Single replacements in a minibinder designed against a Death-on-curing family protein

Target, from an unclassified Phyllobacterium (possibly one domain of the protein): MPNEPRWLPLEAVLEINEAHVADSGEYHALLSQAKLEGALMRPQNIYHYNDEYNVVTLSVTLMFAIAEAHAFEQGNKRTGFTSGLAFLSDNGFNYVGPDTVEFATHFKQVVEGQKPYDWFQAKFVEFVVPVED

Starting binder, 81 residues: MSYEEYFTEEELERLKTPLAQAMLAQLVLLRAAKDSGKFSEEKLEKQGENILRMAREVAEMKGIPEEEVEEVAELIESILA

Computed backbone of the complex, before any changes:
Amino acid sequence: MPNEPRWLPLEAVLEINEAHVADSGEYHALLSQAKLEGALMRPQNIYHYNDEYNVVTLSVTLMFAIAEAHAFEQGNKRTGFTSGLAFLSDNGFNYVGPDTVEFATHFKQVVEGQKPYDWFQAKFVEFVVPVED
Amino acid sequence: MSYEEYFTEEELERLKTPLAQAMLAQLVLLRAAKDSGKFSEEKLEKQGENILRMAREVAEMKGIPEEEVEEVAELIESILA
Repeated sequence: MPNEPRWLPLEAVLEINEAHVADSGEYHALLSQAKLEGALMRPQNIYHYNDEYNVVTLSVTLMFAIAEAHAFEQGNKRTGFTSGLAFLSDNGFNYVGPDTVEFATHFKQVVEGQKPYDWFQAKFVEFVVPVED
Repeated sequence: MSYEEYFTEEELERLKTPLAQAMLAQLVLLRAAKDSGKFSEEKLEKQGENILRMAREVAEMKGIPEEEVEEVAELIESILA
């Protein structure tokens, strides 16, 4: 918590997209590495410059940055959501909520501009629990 | 070490409500930030305000009475005291 979060590397996000599109029979193609790198920087920027230390907020920021960057040909939303979960896991919190497919409707509503990010985070936060040591 | 070791007995009792359990990750994060000594009072207070705002949204969505929101507010005040 007081230490800087472990940031998700670009390679992890590429592997996540590949897995999702392979599972659905879609195509794994990175259209813009620059857009993906920009998305990965968004949570780091708000941590360093906006003093945002809450890793759940940083996770939600990462999810939507990836989903909205359109760096991949296909699977951007699914990649964004799973990447945020991986970031949480790397930083001491587990997602214990419903299957990611079932949460996809709420996520889609935000990406399509129907609901604000804070609305999604309020729905998401109850399913995030600390890892027990 | 369990996160429970960071809280007083009174705080652990307040954590038992359904709303506090829904906000558990947020409350643990706030306690850890406070106990670290690395954050200004102003930053911690803003974090507490954000947590309470989220707690109200969760309570509204789940039909949880305002009394539980007030209990979460008191827990946040205890953590930041």

In the starting complex, binder helix 2 lies against target Asn54, Val55, Phe93, Val125 and Val128, while helix 3 follows the target helix that carries Asp118, Gln121, Ala122 and Glu126. The end of helix 2, the next loop and the start of helix 3 meet the target's N-terminus and its loop residues Asp51 and Tyr53. The binder's own N-terminus lies near target Pro130. All structures and effects described here come from comparing computed models, and none is measured. Each design makes one replacement in the baseline, the best binder up to that point, and is compared with it.

Design 1. V58Y is predicted to weaken binding. In the baseline, Val58 of binder helix 3 rests on target Ala122. The variant cannot be placed reliably on the target, so its contacts are unknown, but an aromatic ring may be too bulky where the two helices approach closely. Valine is retained.

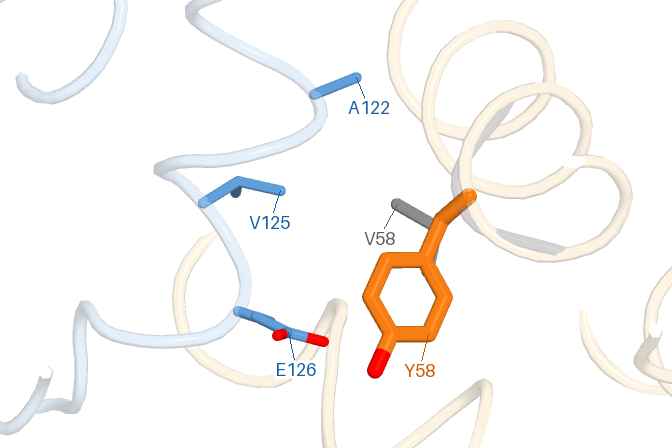
V58Y, overlaid on the baseline pose, near target Ala122, Val125 and Glu126, with the old side chain gray, the new one orange and target residues blue. In every panel, a dashed line is a polar contact in that particular model; the text follows the consensus of the predictions, so the two can differ.

Design 2. With Q26A, predicted affinity decreases. Gln26, in binder helix 2, hydrogen-bonds to target Asn54 and lies against Val125. The model gives no dependable arrangement for the variant, although a methyl group is presumably too short to reach either partner. The baseline is unchanged.

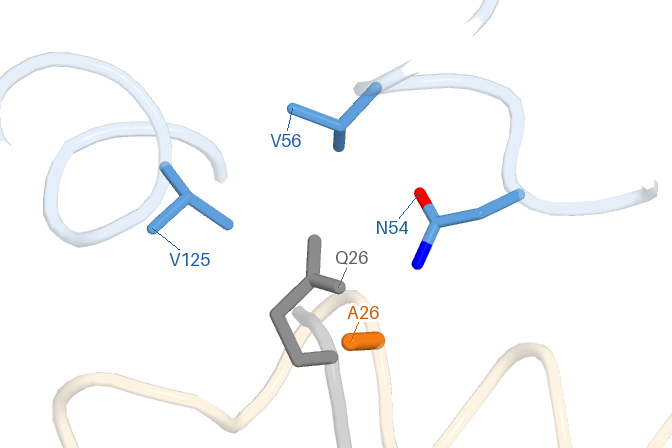
Q26A with target Asn54, Val56 and Val125.

Design 3. F39N is computed to be unfavorable and is discarded. Phe39, in the loop between binder helices 2 and 3, leans on target Tyr53. The variant's position is uncertain; a small polar amide is probably a poor substitute for the broad nonpolar face that a ring offers to tyrosine.

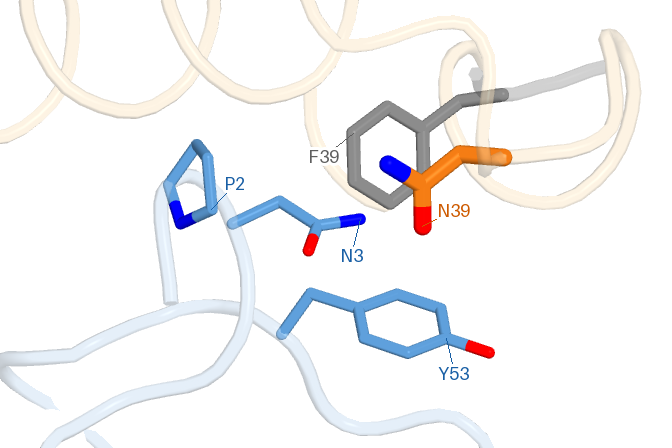
F39N with target Pro2, Asn3 and Tyr53.

Design 4. Predicted affinity decreases with K62Y. Lys62 of binder helix 3 forms a salt bridge with target Glu126, which neutral tyrosine cannot reproduce. Loss of the charge pair is a plausible cause, though no trustworthy model of this complex is available to confirm it. Lysine stays.

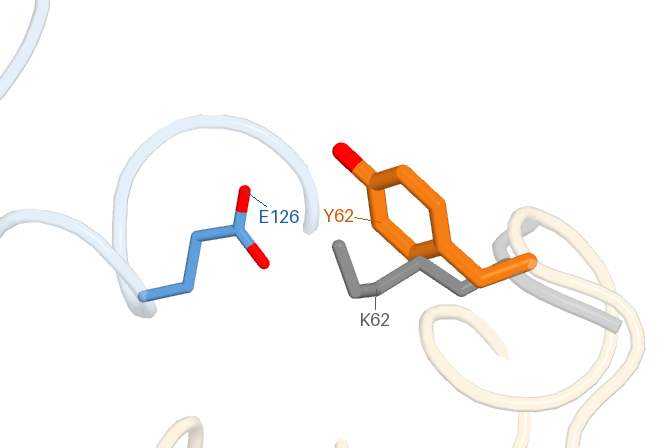
K62Y, overlaid on the baseline pose, beside target Glu126.

Design 5. Y3R is predicted to weaken binding and is not kept. Tyr3, in the binder's N-terminal loop, sits against target Pro130. Aromatic rings pair well with proline, and a flexible, charged arginine may cover it less effectively. This remains an inference, because the variant has no well-defined binding mode.

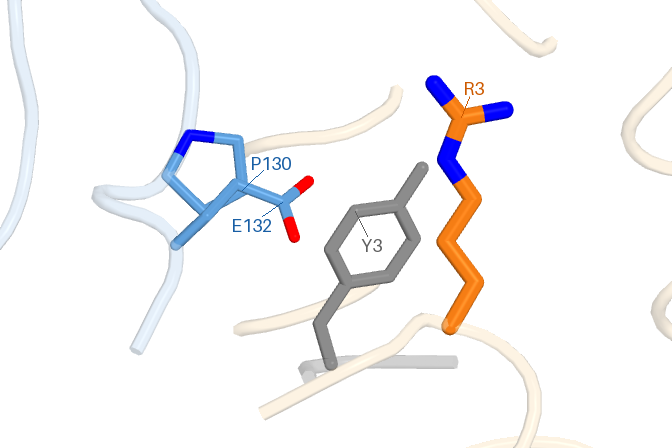
Y3R, overlaid on the baseline pose, near target Pro130 and Glu132.

Design 6. The S36M replacement is computed to be unfavorable. Ser36, at the end of binder helix 2, touches target Pro2. The methionine variant is not docked with confidence, and the original contact offers no clear explanation for the decrease. The starting sequence remains the baseline.

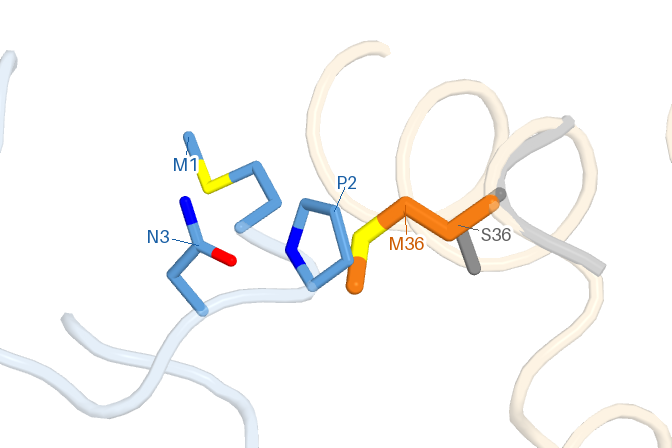
S36M with target Met1, Pro2 and Asn3.

Design 7. With M61L, predicted affinity increases greatly. Met61 of binder helix 3 contacts target Ala122 and Lys123, whereas leucine contacts only Ala122. Elsewhere, the backbone of binder Met1 gains a hydrogen bond to target Asp133, and binder Lys43 stops packing against Asp51. A more compact, less flexible side chain may seat the helix better, but these contacts do not account for so large an effect. This design becomes the baseline.

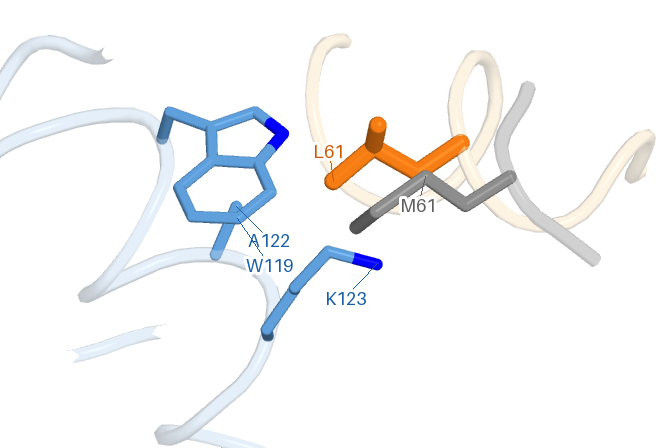
M61L with target Trp119, Ala122 and Lys123.

Design 8. Q26N is predicted to weaken binding sharply. Asparagine keeps the hydrogen bond that binder Gln26 makes to target Asn54 but, being one methylene shorter, loses the contact with Val125. Together with Q26A, this suggests that reach toward Val125 matters and that the hydrogen bond alone is insufficient. Glutamine is retained.

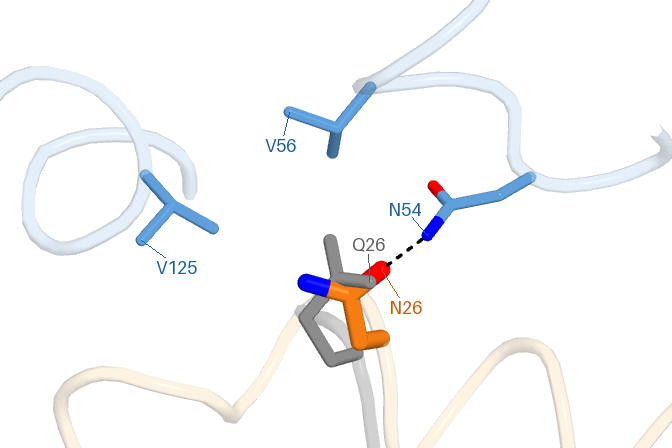
Q26N with target Asn54, Val56 and Val125.

Design 9. K38M is computed to be strongly unfavorable. Lys38, in the binder loop after helix 2, lies against target Pro2 and hydrogen-bonds to Asn3. Methionine has a similar shape but lacks the charged amino group, so this position may need a polar tip. The variant's placement is too uncertain to test that idea, and the baseline stands.

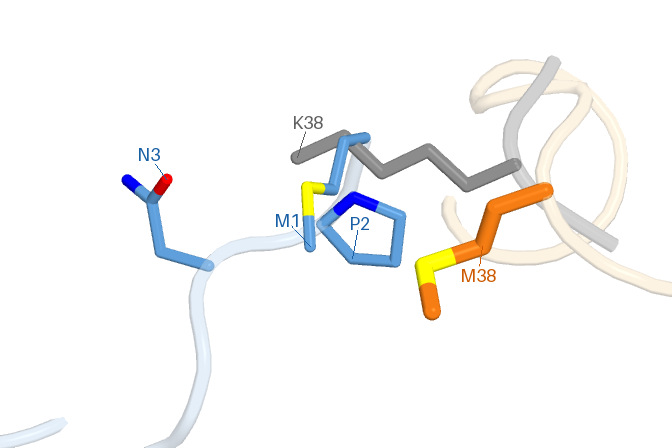
K38M with target Met1, Pro2 and Asn3.

Design 10. A large increase in predicted affinity follows E57L. Glu57 of binder helix 3 touches target Asp118 and Ala122, which puts its negative charge close to that of Asp118. Leucine keeps both contacts without the charge, so relief of repulsion is the likely explanation. Binder Met54 also gains contact with Ala122 and Leu61 with Trp119, while binder Tyr3 loses a contact with Glu132. E57L joins M61L in the baseline.

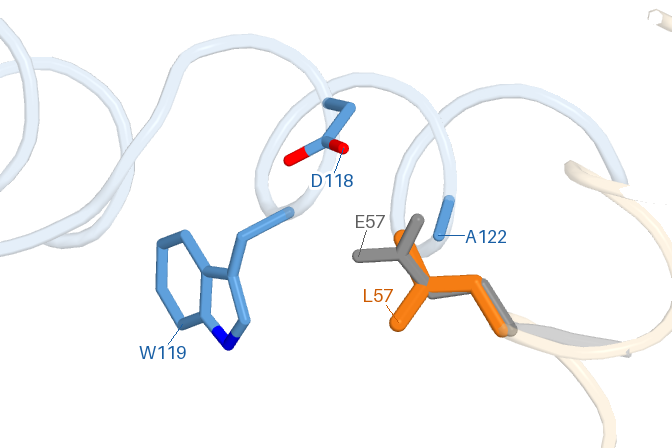
E57L with target Asp118, Trp119 and Ala122.

Design 11. Q26M is predicted to strengthen binding. Methionine gives up the glutamine's hydrogen bond to target Asn54 and instead packs against Asn54, Val56 and Val125. A long nonpolar side chain appears to suit the two valines, consistent with the poorer results for the shorter alanine and asparagine. Binder Tyr3, Leu29 and Lys43 gain packing against target Pro130, Asn54 and Tyr53, respectively, while Leu61 loses it against Ala122. The replacement is carried forward.

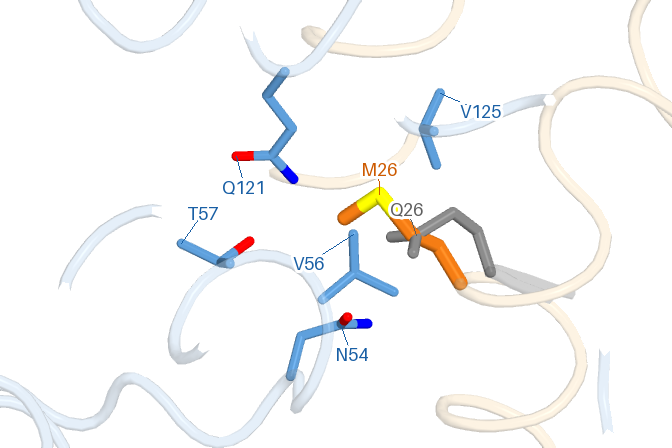
Q26M with target Asn54, Val56, Thr57, Gln121 and Val125.

Design 12. Predicted affinity decreases with Q47L. Both glutamine and leucine at this position in binder helix 3 rest against target Tyr53, so the contacts do not explain the difference. An amide may simply be better suited to the polar surroundings of this target loop. The baseline keeps Gln47.

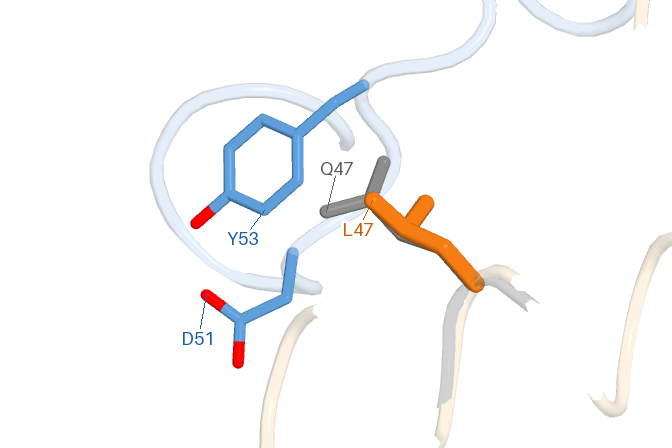
Q47L with target Asp51 and Tyr53.

Design 13. V58W is computed to be unfavorable. Tryptophan abandons the valine's contact with target Ala122 and instead packs against and hydrogen-bonds to Glu126. Binder Ala22 and Met23 gain contacts with Glu126 and Val125, respectively, but Leu61 separates from Trp119. As with tyrosine, a large ring probably disturbs the close fit of helix 3, and the new contacts do not compensate. Val58 is retained.

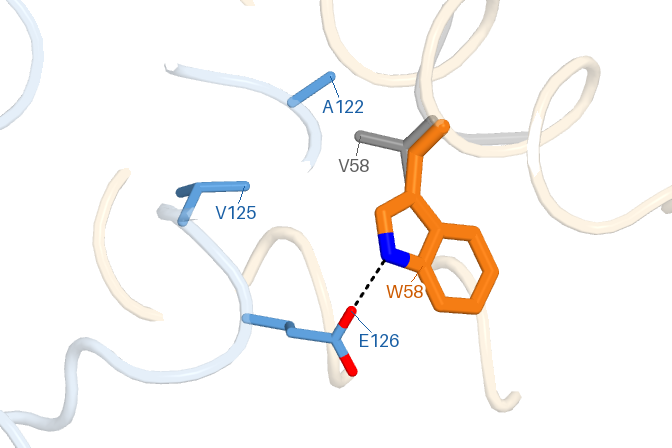
V58W with target Ala122, Val125 and Glu126.

Design 14. S36Y leaves predicted affinity essentially unchanged and is not adopted. Tyrosine contacts target Asn3 where serine contacts Pro2, and binder Lys38 loses its hydrogen bond to Asn3. These changes may offset one another. Tolerance of tyrosine suggests that size alone does not explain the S36M result, although that design had a different baseline.

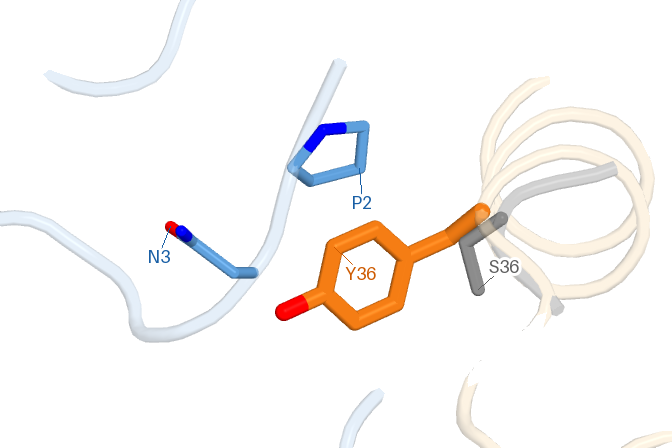
S36Y with target Pro2 and Asn3.

Design 15. S2K is computed to be neutral. Ser2, in the binder's N-terminal loop, only grazes target Glu132. Lysine lies against that residue but forms no salt bridge despite their opposite charges. A contact between loops at the ends of both chains may be too loose to contribute much. Serine stays.

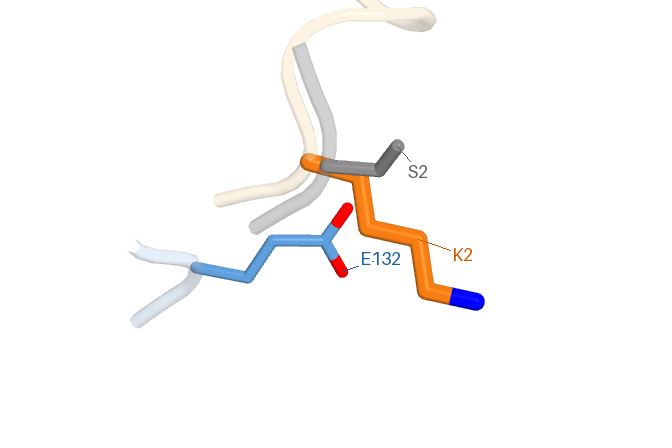
S2K beside target Glu132.

Design 16. With L29F, predicted affinity stays about the same. Leu29 of binder helix 2 contacts target Asn54, Val55 and Phe93; phenylalanine keeps the first two and exchanges Phe93 for Tyr53. Binder Val28 now meets Phe93, and Gln47 hydrogen-bonds to the target backbone at Asp51 and Tyr53. The interface seems to rearrange without net benefit, and the baseline is unchanged.

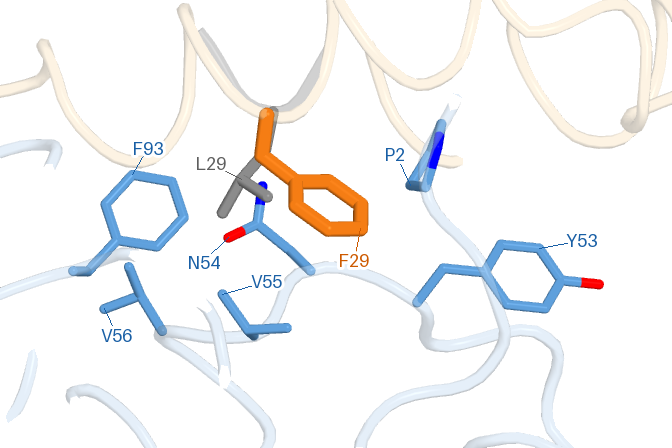
L29F with target Pro2, Tyr53, Asn54, Val55, Val56 and Phe93.

Design 17. A22S has no appreciable effect on predicted binding. Alanine and serine at this position in binder helix 2 both make only marginal contact with target Val125 and Glu126, and the added hydroxyl finds no hydrogen-bond partner on the target. Binder Met1 gains a contact with Asp133, apparently to little effect. Alanine is retained.

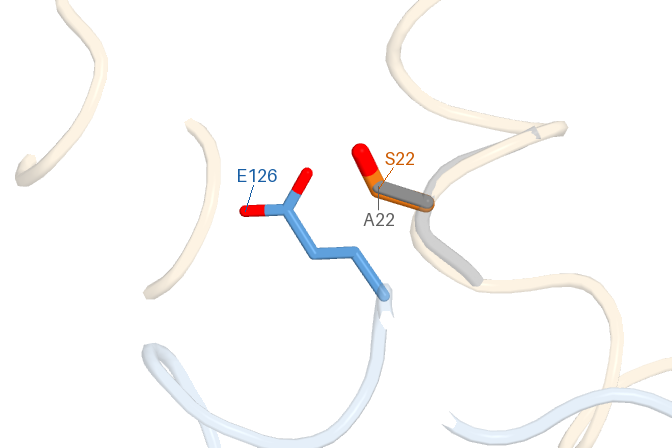
A22S near target Glu126.

Design 18. L29E is computed to be neither favorable nor unfavorable. Glutamate loses the leucine's contact with target Phe93 but still packs against Asn54 and Val55, and it adds hydrogen bonds to Asn54 and the Val55 backbone. These polar interactions may balance the lost packing and the cost of partly burying a charge. Leu29 remains.

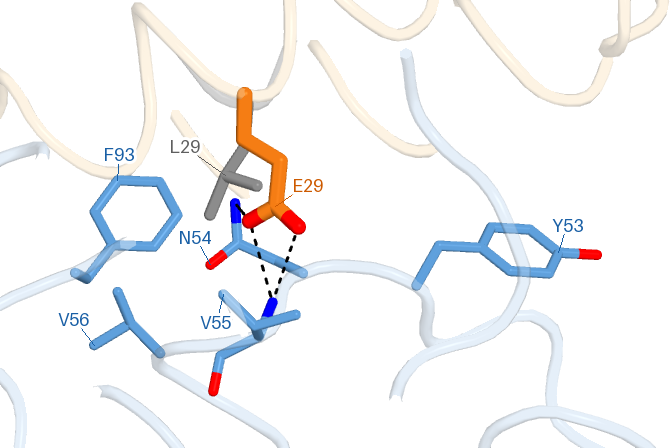
L29E with target Tyr53, Asn54, Val55, Val56 and Phe93.

The best binder overall is design 11, which combines M61L, E57L and Q26M. Its interface is modelled with confidence, and its predicted affinity is much greater than that of the starting binder.

Final binder: MSYEEYFTEEELERLKTPLAQAMLAMLVLLRAAKDSGKFSEEKLEKQGENILRMARLVAELKGIPEEEVEEVAELIESILA

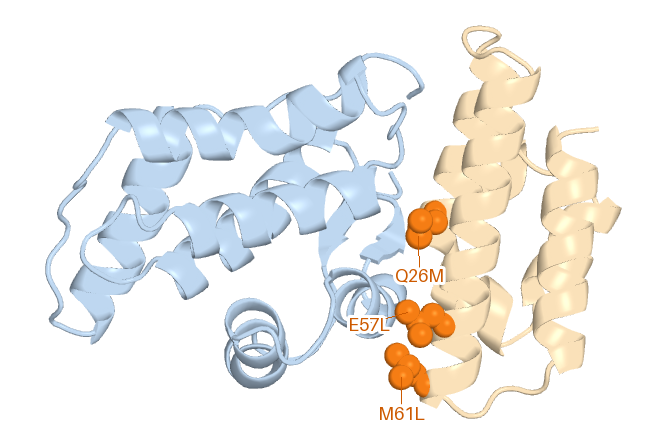
The final complex, with the target in pale blue, the binder in pale orange and side chains that differ from the start as orange spheres.

The predictions favor a binder that presents compact aliphatic side chains to the target helix around Asp118, Trp119 and Ala122. Leucines at binder positions 57 and 61 give the largest computed gains, and valine at 58 is preferred to either aromatic residue tested. At position 26, the models favor a long nonpolar side chain that reaches target Val56 and Val125.

Around this core, the predictions favor keeping aromatic binder residues Tyr3 against target Pro130 and Phe39 against Tyr53, together with Lys62 opposite Glu126, Lys38 near Asn3 and Gln47 beside Tyr53. The reasons are less certain here, since the variants either lack a reliable pose or show unchanged contacts. Binder position 29 accepts leucine, phenylalanine or glutamate, the changes at 2 and 22 make little difference, and 36 gives mixed results. The main features the predictions disfavor are a negative charge beside target Asp118, a bulky ring facing Ala122, and a side chain at position 26 too short to reach Val125.